Interviewer: The target is an archaeal four helix bundle protein, with the sequence: MNENYKIKVAENFMNFMYTLTERVQKRYSQTCAEITESEKLGVPKNLGLLEKKTHQIETLVFLNKSLNKLNKCILGY

The starting nanobody, numbered sequentially along its chain, is: QVQLVESGGGSVQAGGSLRLSCAASGNTGSVNAYGWFRQGPGKEREGVASIFTFVGFTYYTDSVKGRFTISQDNAKNTIYLQMNSLKPEDTAMYFCAGDGGSDDDGDPFGNYDYWGRGTQVTVSS

In silico complex, binder last:
Amino acid sequence: MNENYKIKVAENFMNFMYTLTERVQKRYSQTCAEITESEKLGVPKNLGLLEKKTHQIETLVFLNKSLNKLNKCILGY
Amino acid sequence: QVQLVESGGGSVQAGGSLRLSCAASGNTGSVNAYGWFRQGPGKEREGVASIFTFVGFTYYTDSVKGRFTISQDNAKNTIYLQMNSLKPEDTAMYFCAGDGGSDDDGDPFGNYDYWGRGTQVTVSS
Repeated sequence: MNENYKIKVAENFMNFMYTLTERVQKRYSQTCAEITESEKLGVPKNLGLLEKKTHQIETLVFLNKSLNKLNKCILGY
Repeated sequence: QVQLVESGGGSVQAGGSLRLSCAASGNTGSVNAYGWFRQGPGKEREGVASIFTFVGFTYYTDSVKGRFTISQDNAKNTIYLQMNSLKPEDTAMYFCAGDGGSDDDGDPFGNYDYWGRGTQVTVSS
């Protein structure tokens, strides 16, 4: 596989990763809004929502690292 | 190697505002994320806010959410922490930190490699 083809495949995957990141960020914002509304209403903590929030944070941190690695691959070699 | 220098600390009355700055220099292109951390009297150092440079995600510890804003000016290689509605509990030494690519466990405040010397923030009641 030549270098130009590898770069194009990596760029296509990077674009897919940015799209996925945007979707997770929107879901994270919705999850945070649900938790905030529940706190204002005095409803008992929803452990499922807190776990969901934690997983969304972990996913975003992982996607950030993955995008950095892909960017170095495209730029460096 | 990345150098981080904080500024903007000082004393304010409760309810006041401060903006901290962190000037980054060196191999800043290697940095995945920047964070602000703080250590109050007799307390362990804790994460305050993080900004993740590739995804644009910002994360805040619950006690500062809605009051503090982390931001980045790429042209100046500077990271800011805007602190509004300050409380005596926010009194601490504030540190700027950078994540240089250590393996990540999904913790927005974990595995930071580069650290500044800190700037003191004191909030009086």

Designer: Every structure and binding outcome here comes from prediction rather than measurement.

Interviewer: The first round is Phe54Pro, in CDR2. Phe54 rests against the target's Leu67, Asn68 and Asn71 and has a backbone hydrogen bond to Asn64. Does the edit favour or disfavour binding?

Designer: It favours predicted binding, giving us the current lead. Proline touches target Tyr18, Leu67 and Asn68. The bond to Asn64 goes, but binder Thr53 gains one, so the rigid ring may reshape the loop usefully.

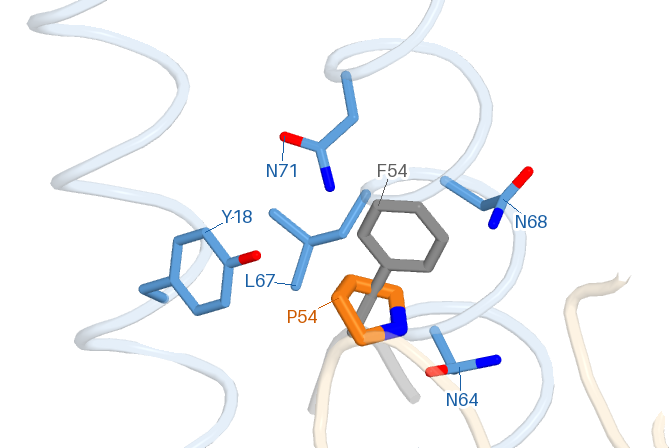
Phe54Pro, with the old side chain gray, the new one orange, and target Tyr18, Asn64, Leu67, Asn68 and Asn71 blue. These views use one predicted model apiece and draw its polar contacts as dashes; the discussion ignores those that don't recur across predictions.

Interviewer: Binder Val55 touches target Thr21, Gln25 and Asn64, with a backbone hydrogen bond to Asn64. Is Val55Leu deleterious?

Designer: Yes, it is predicted to be, so valine stays. Leucine reaches target Tyr18 and Leu67 but leaves Gln25. The site may prefer a compact side chain.

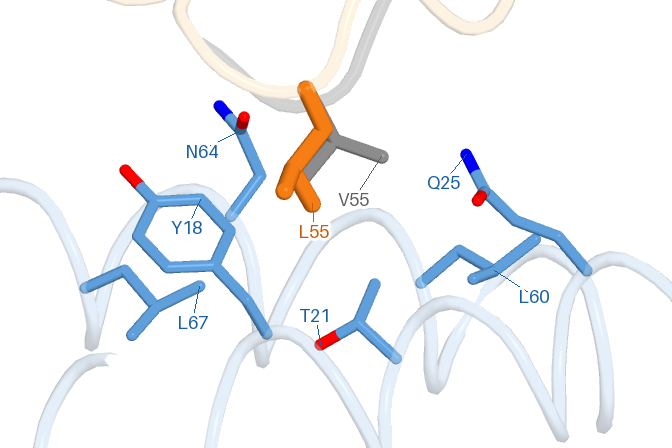
Val55Leu among target Tyr18, Thr21, Gln25, Asn64 and Leu67.

Interviewer: In CDR3, Gly106 only grazes target Ile57, Glu58 and Val61. Is Gly106Leu an improvement or a regression?

Designer: A predicted improvement, and it joins the current lead. Leucine lies against target Glu58 and Phe62, probably covering nonpolar surface that glycine cannot reach.

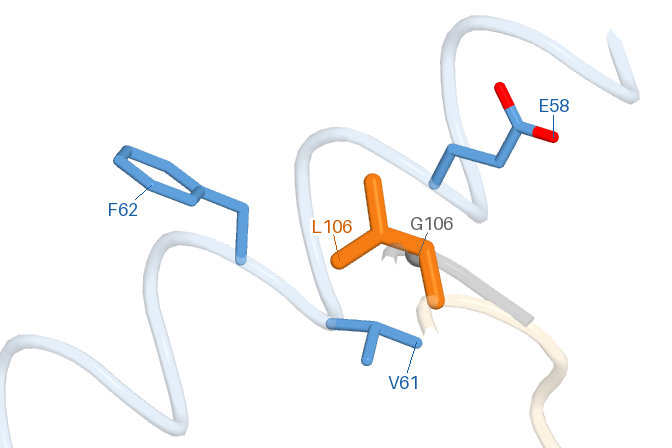
Gly106Leu beside target Glu58, Val61 and Phe62.

Interviewer: Asn32, in CDR1, touches target Asn68 and has a backbone hydrogen bond to Asn64. Phe52, in CDR2, rests on target Val61 and Asn64. Does Asn32Asp/Phe52Gln make a better binder?

Designer: Yes, by prediction, and both edits carry forward. Asp32 adds a salt bridge to target Lys65 and a hydrogen bond to Asn68. Gln52 keeps the packing and hydrogen-bonds to target Asn64, while binder Asp99 also pairs with target Lys65. Better polar matching is a plausible reason, though neither edit can be credited alone.

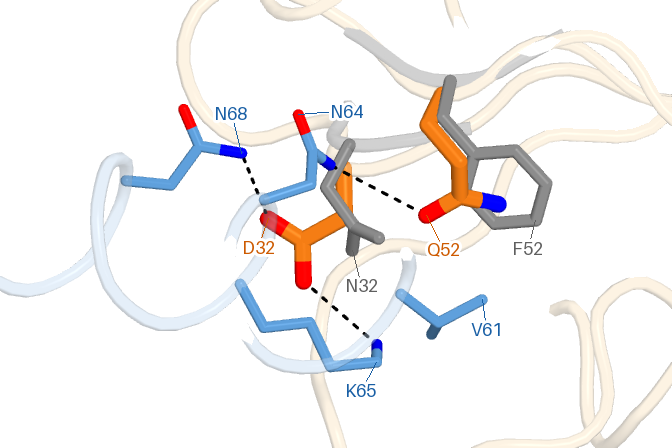
Asn32Asp/Phe52Gln with target Val61, Asn64, Lys65 and Asn68.

Interviewer: Binder Pro54 now leans only on target Tyr18. Is Pro54Asn a gain-of-affinity edit?

Designer: No, computed affinity is about unchanged, and proline stays. Asparagine hydrogen-bonds to target Tyr18, Asn68 and Asn64, but binder Thr53 loses its backbone bonds to Asn64 and Asn68. The gains and losses may cancel.

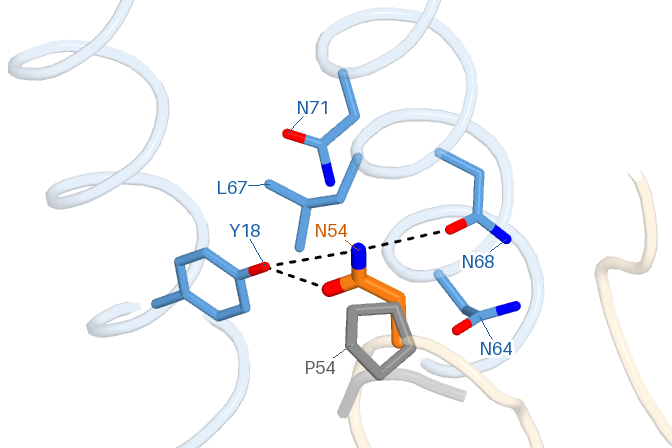
Pro54Asn near target Tyr18, Asn64 and Asn68.

Interviewer: Tyr59, in CDR2, sits against target Ile57. What is the expected affinity change for Tyr59Phe?

Designer: A large predicted decrease. Phenylalanine touches target Tyr28, Ile57, Leu60 and Val61, but binder Gln52 loses its Val61 contact and Asn64 hydrogen bond, and binder Pro54 leaves target Tyr18. Without its hydroxyl, the ring may settle differently and displace the loop.

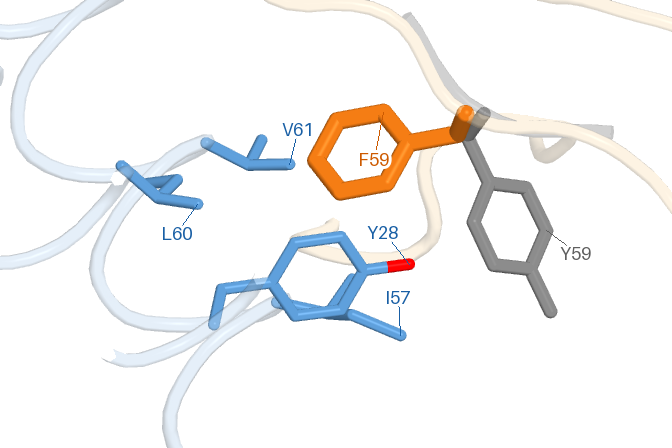
Tyr59Phe with target Tyr28, Ile57, Leu60 and Val61.

Interviewer: Binder Thr53 makes backbone hydrogen bonds to target Asn64 and Asn68. Does Thr53Ala favour or disfavour binding?

Designer: It disfavours modelled binding. Both bonds persist, so the contacts don't explain it. Threonine's side chain might support the loop's shape.

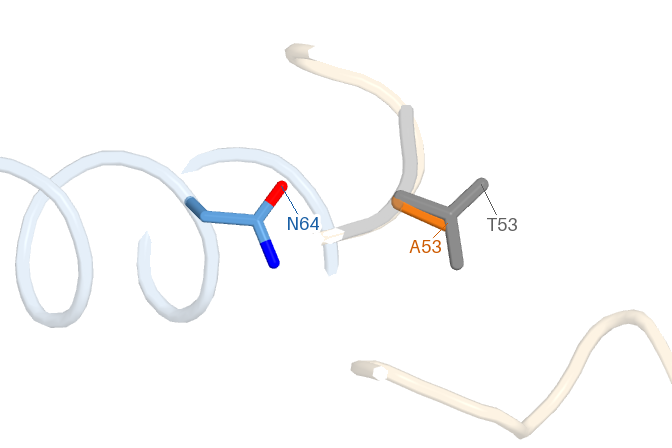
Thr53Ala beside target Asn64.

Interviewer: Thr53Ser/Gly101Val changes that same threonine and a CDR3 glycine that brushes target Lys65. Is the pair deleterious?

Designer: Yes, the prediction is weaker binding. Serine keeps the backbone bonds, and valine just skims target Lys72. Losing threonine's methyl group could matter, but either edit may be responsible.

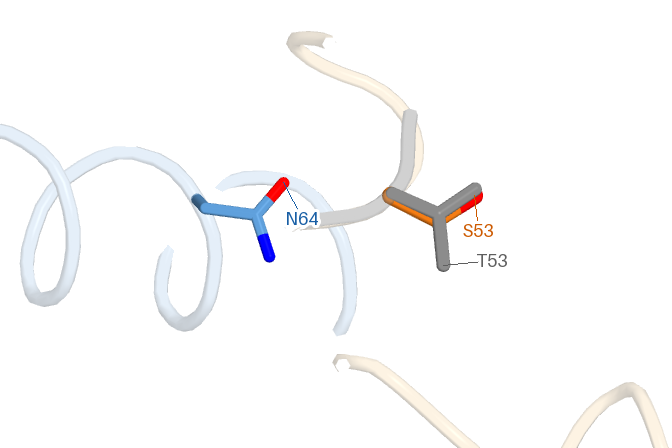
Thr53Ser beside target Asn64.

Interviewer: In CDR3, Asp103 and Asp105 lightly contact target Lys65, and Asp105 also grazes Val61. Is Asp103Thr/Asp105Ile an improvement or a regression over the current lead?

Designer: A large predicted regression. The new residues remain peripheral, while binder Gln52 loses its packing against target Val61. Removing both negative charges near the target's lysines might hurt, or the branched replacements might distort the loop.

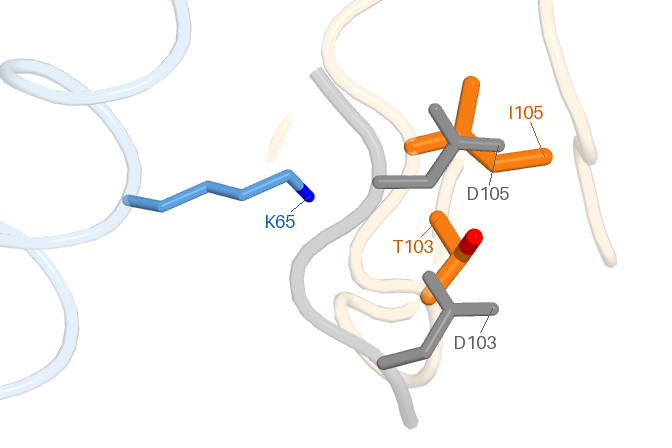
Asp103Thr/Asp105Ile near target Lys65.

Interviewer: Back to binder Tyr59, resting on target Ile57. Does Tyr59Arg make a better binder?

Designer: No, a worse one, as modelled. Arginine keeps that contact and hydrogen-bonds to target Tyr28, but brings positive charge close to target Lys53. Repulsion may contribute, and the phenylalanine result suggests this position suits a ring with a neutral polar tip.

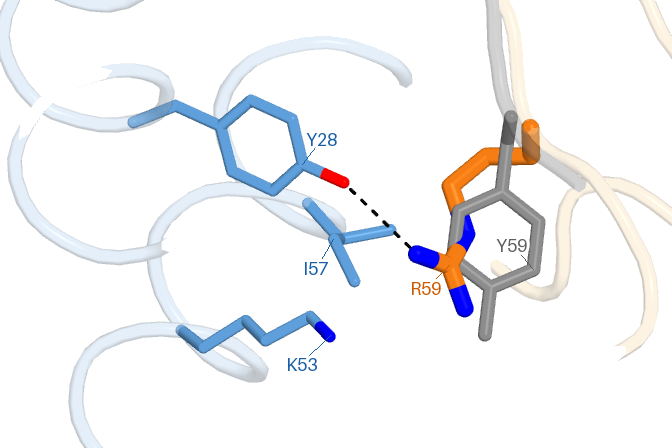
Tyr59Arg with target Tyr28, Lys53 and Ile57.

Interviewer: In the current lead, Val55 nestles against target Thr21 and Asn64, keeping its backbone bond to the latter. Is Val55Phe a gain-of-affinity edit?

Designer: No, it sharply reduces predicted affinity. The ring adds contacts with target Tyr18 and Leu67, but the backbone bond disappears. Binder Gln52 also loses its hydrogen bond to target Asn64, and binder Pro54 its Tyr18 contact. The bulk probably pushes the loop out of position.

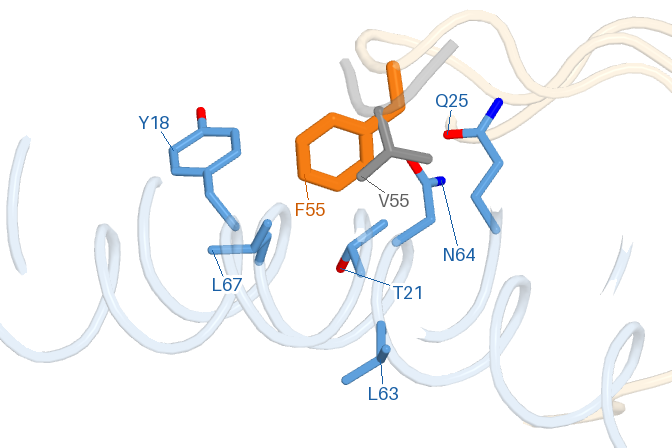
Val55Phe among target Tyr18, Thr21, Asn64 and Leu67.

Interviewer: Binder Asp103 hardly reaches target Lys65. What affinity change is expected for Asp103Tyr?

Designer: None to speak of is predicted, so aspartate stays. Tyrosine makes the same glancing contact, suggesting that this charge by itself is dispensable.

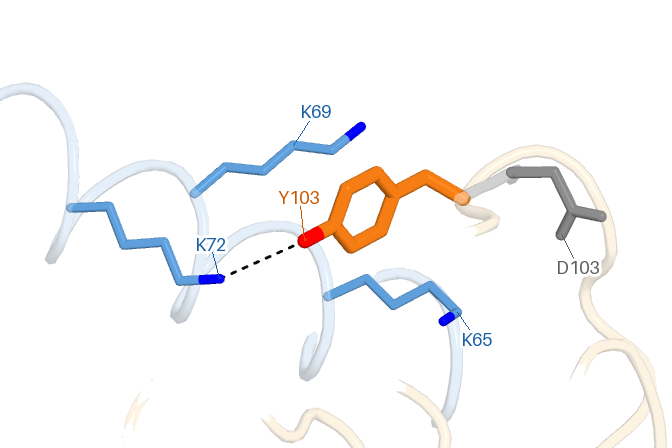
Asp103Tyr near target Lys65, Lys69 and Lys72.

Interviewer: Take binder Val55 again, against target Thr21 and Asn64. Does Val55Gln favour or disfavour binding?

Designer: It strongly disfavours computed binding. Glutamine hydrogen-bonds to target Asn64 but gives up valine's packing and backbone bond, and binder Gln52 and Pro54 lose contacts too. With leucine and phenylalanine, this points to a site suited to something small and nonpolar.

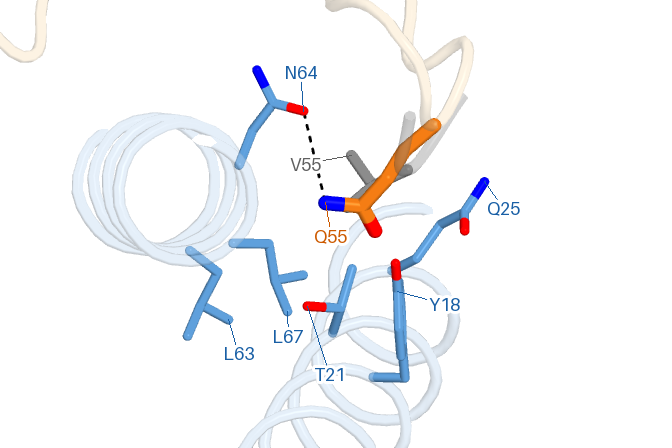
Val55Gln among target Tyr18, Thr21, Gln25 and Asn64.

Interviewer: Binder Asp105 sits at the fringe of target Val61 and Lys65. Is Asp105Gly deleterious?

Designer: No, it is predicted to be neutral, and the current lead stands. Glycine stays equally marginal. Either aspartate therefore seems replaceable alone, so the earlier paired result may reflect losing both, or the particular replacements.

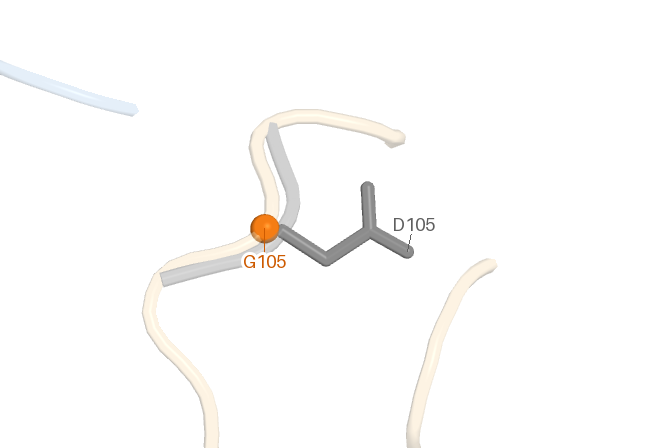
Asp105Gly, with no target residue close enough to be drawn.

Interviewer: Thr53Tyr replaces the binder threonine with backbone bonds to target Asn64 and Asn68. Is it an improvement or a regression?

Designer: A severe regression in the prediction. Those bonds survive, but neighbouring Gln52 loses its contact with target Val61 and its hydrogen bond to Asn64. Since alanine also fares worse, threonine's size and branching may be what the loop needs.

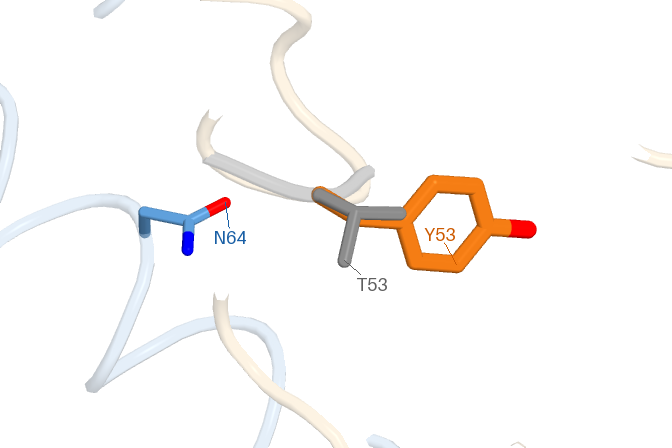
Thr53Tyr beside target Asn64.

Interviewer: Pro108, in CDR3, lies against target Ile57. Does Pro108Thr make a better binder?

Designer: No, it is expected to make a worse one. Threonine still touches Ile57, so the contacts offer no explanation. Proline's rigidity may help hold CDR3 in place.

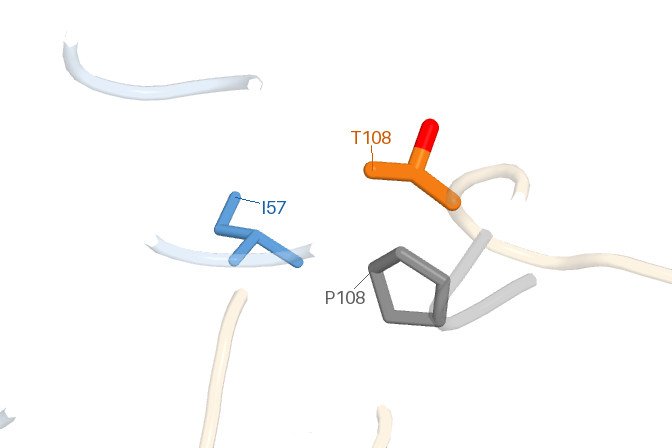
Pro108Thr at target Ile57, with the old binder laid onto the new pose.

Interviewer: Phe57, in CDR2, sits among target Tyr28, Ile57 and Leu60. Is Phe57Arg a gain-of-affinity edit?

Designer: No, predicted affinity falls steeply. No reliable bound arrangement emerges, so new contacts cannot be described. A charged side chain probably suits this hydrophobic patch poorly.

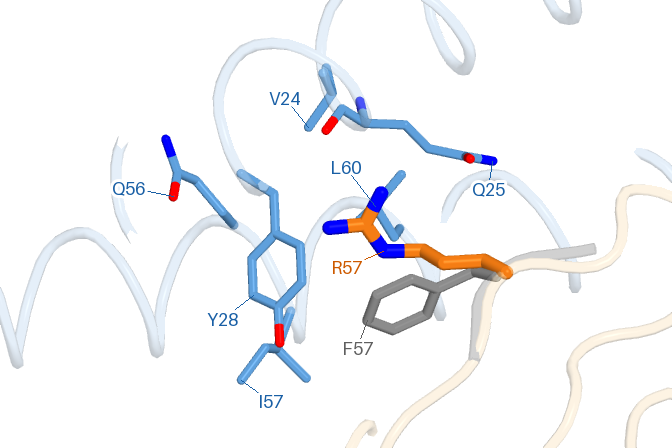
Phe57Arg laid onto the earlier design's pose, near target Tyr28, Ile57 and Leu60.

Interviewer: Which design comes out best overall?

Designer: The one carrying Asn32Asp/Phe52Gln/Phe54Pro/Gly106Leu. It is predicted to bind far better than the starting nanobody, with a confidently modelled interface. Its sequence is: QVQLVESGGGSVQAGGSLRLSCAASGNTGSVDAYGWFRQGPGKEREGVASIQTPVGFTYYTDSVKGRFTISQDNAKNTIYLQMNSLKPEDTAMYFCAGDGGSDDDLDPFGNYDYWGRGTQVTVSS

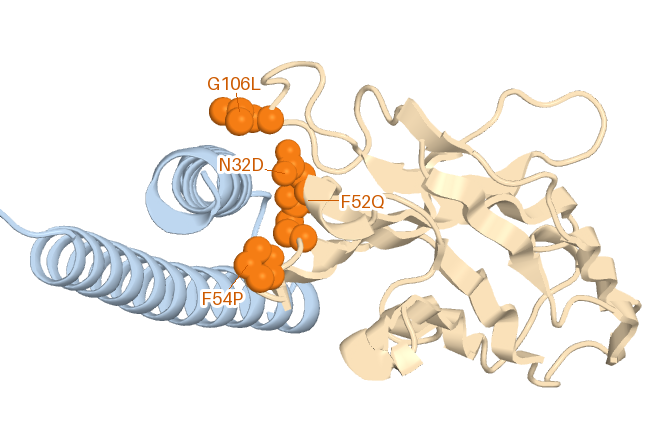
The final complex, with the target pale blue, the binder pale orange, and side chains that differ from the start as orange spheres.

Interviewer: What does this target want from a binder?

Designer: The predictions favour hydrophobic packing beside a polar network on the target's helices, with CDR2 carrying much of both. Binder Phe57 covers target Tyr28, Ile57 and Leu60, binder Tyr59 and Pro108 also rest on that isoleucine, and a leucine at binder position 106 extends the packing to target Glu58 and Phe62.

The polar network centres on target Asn64, which bonds with binder Asp32, Gln52, Thr53 and Val55. The favoured loop has threonine at 53, proline or asparagine at 54, and compact valine at 55. Acidic binder residues meet the nearby positive charges: Asp32 and Asp99 pair with target Lys65, and Asp104 with target Lys69.

The predictions argue against larger side chains at binder positions 53 and 55, trimming Thr53, arginine at 57 or 59, removing Tyr59's hydroxyl, and threonine at 108. Positions 103 and 105 each tolerate a single edit, but changing them together is risky. Extra contacts at one position tend not to pay when Gln52 loses its hold on target Val61 and Asn64.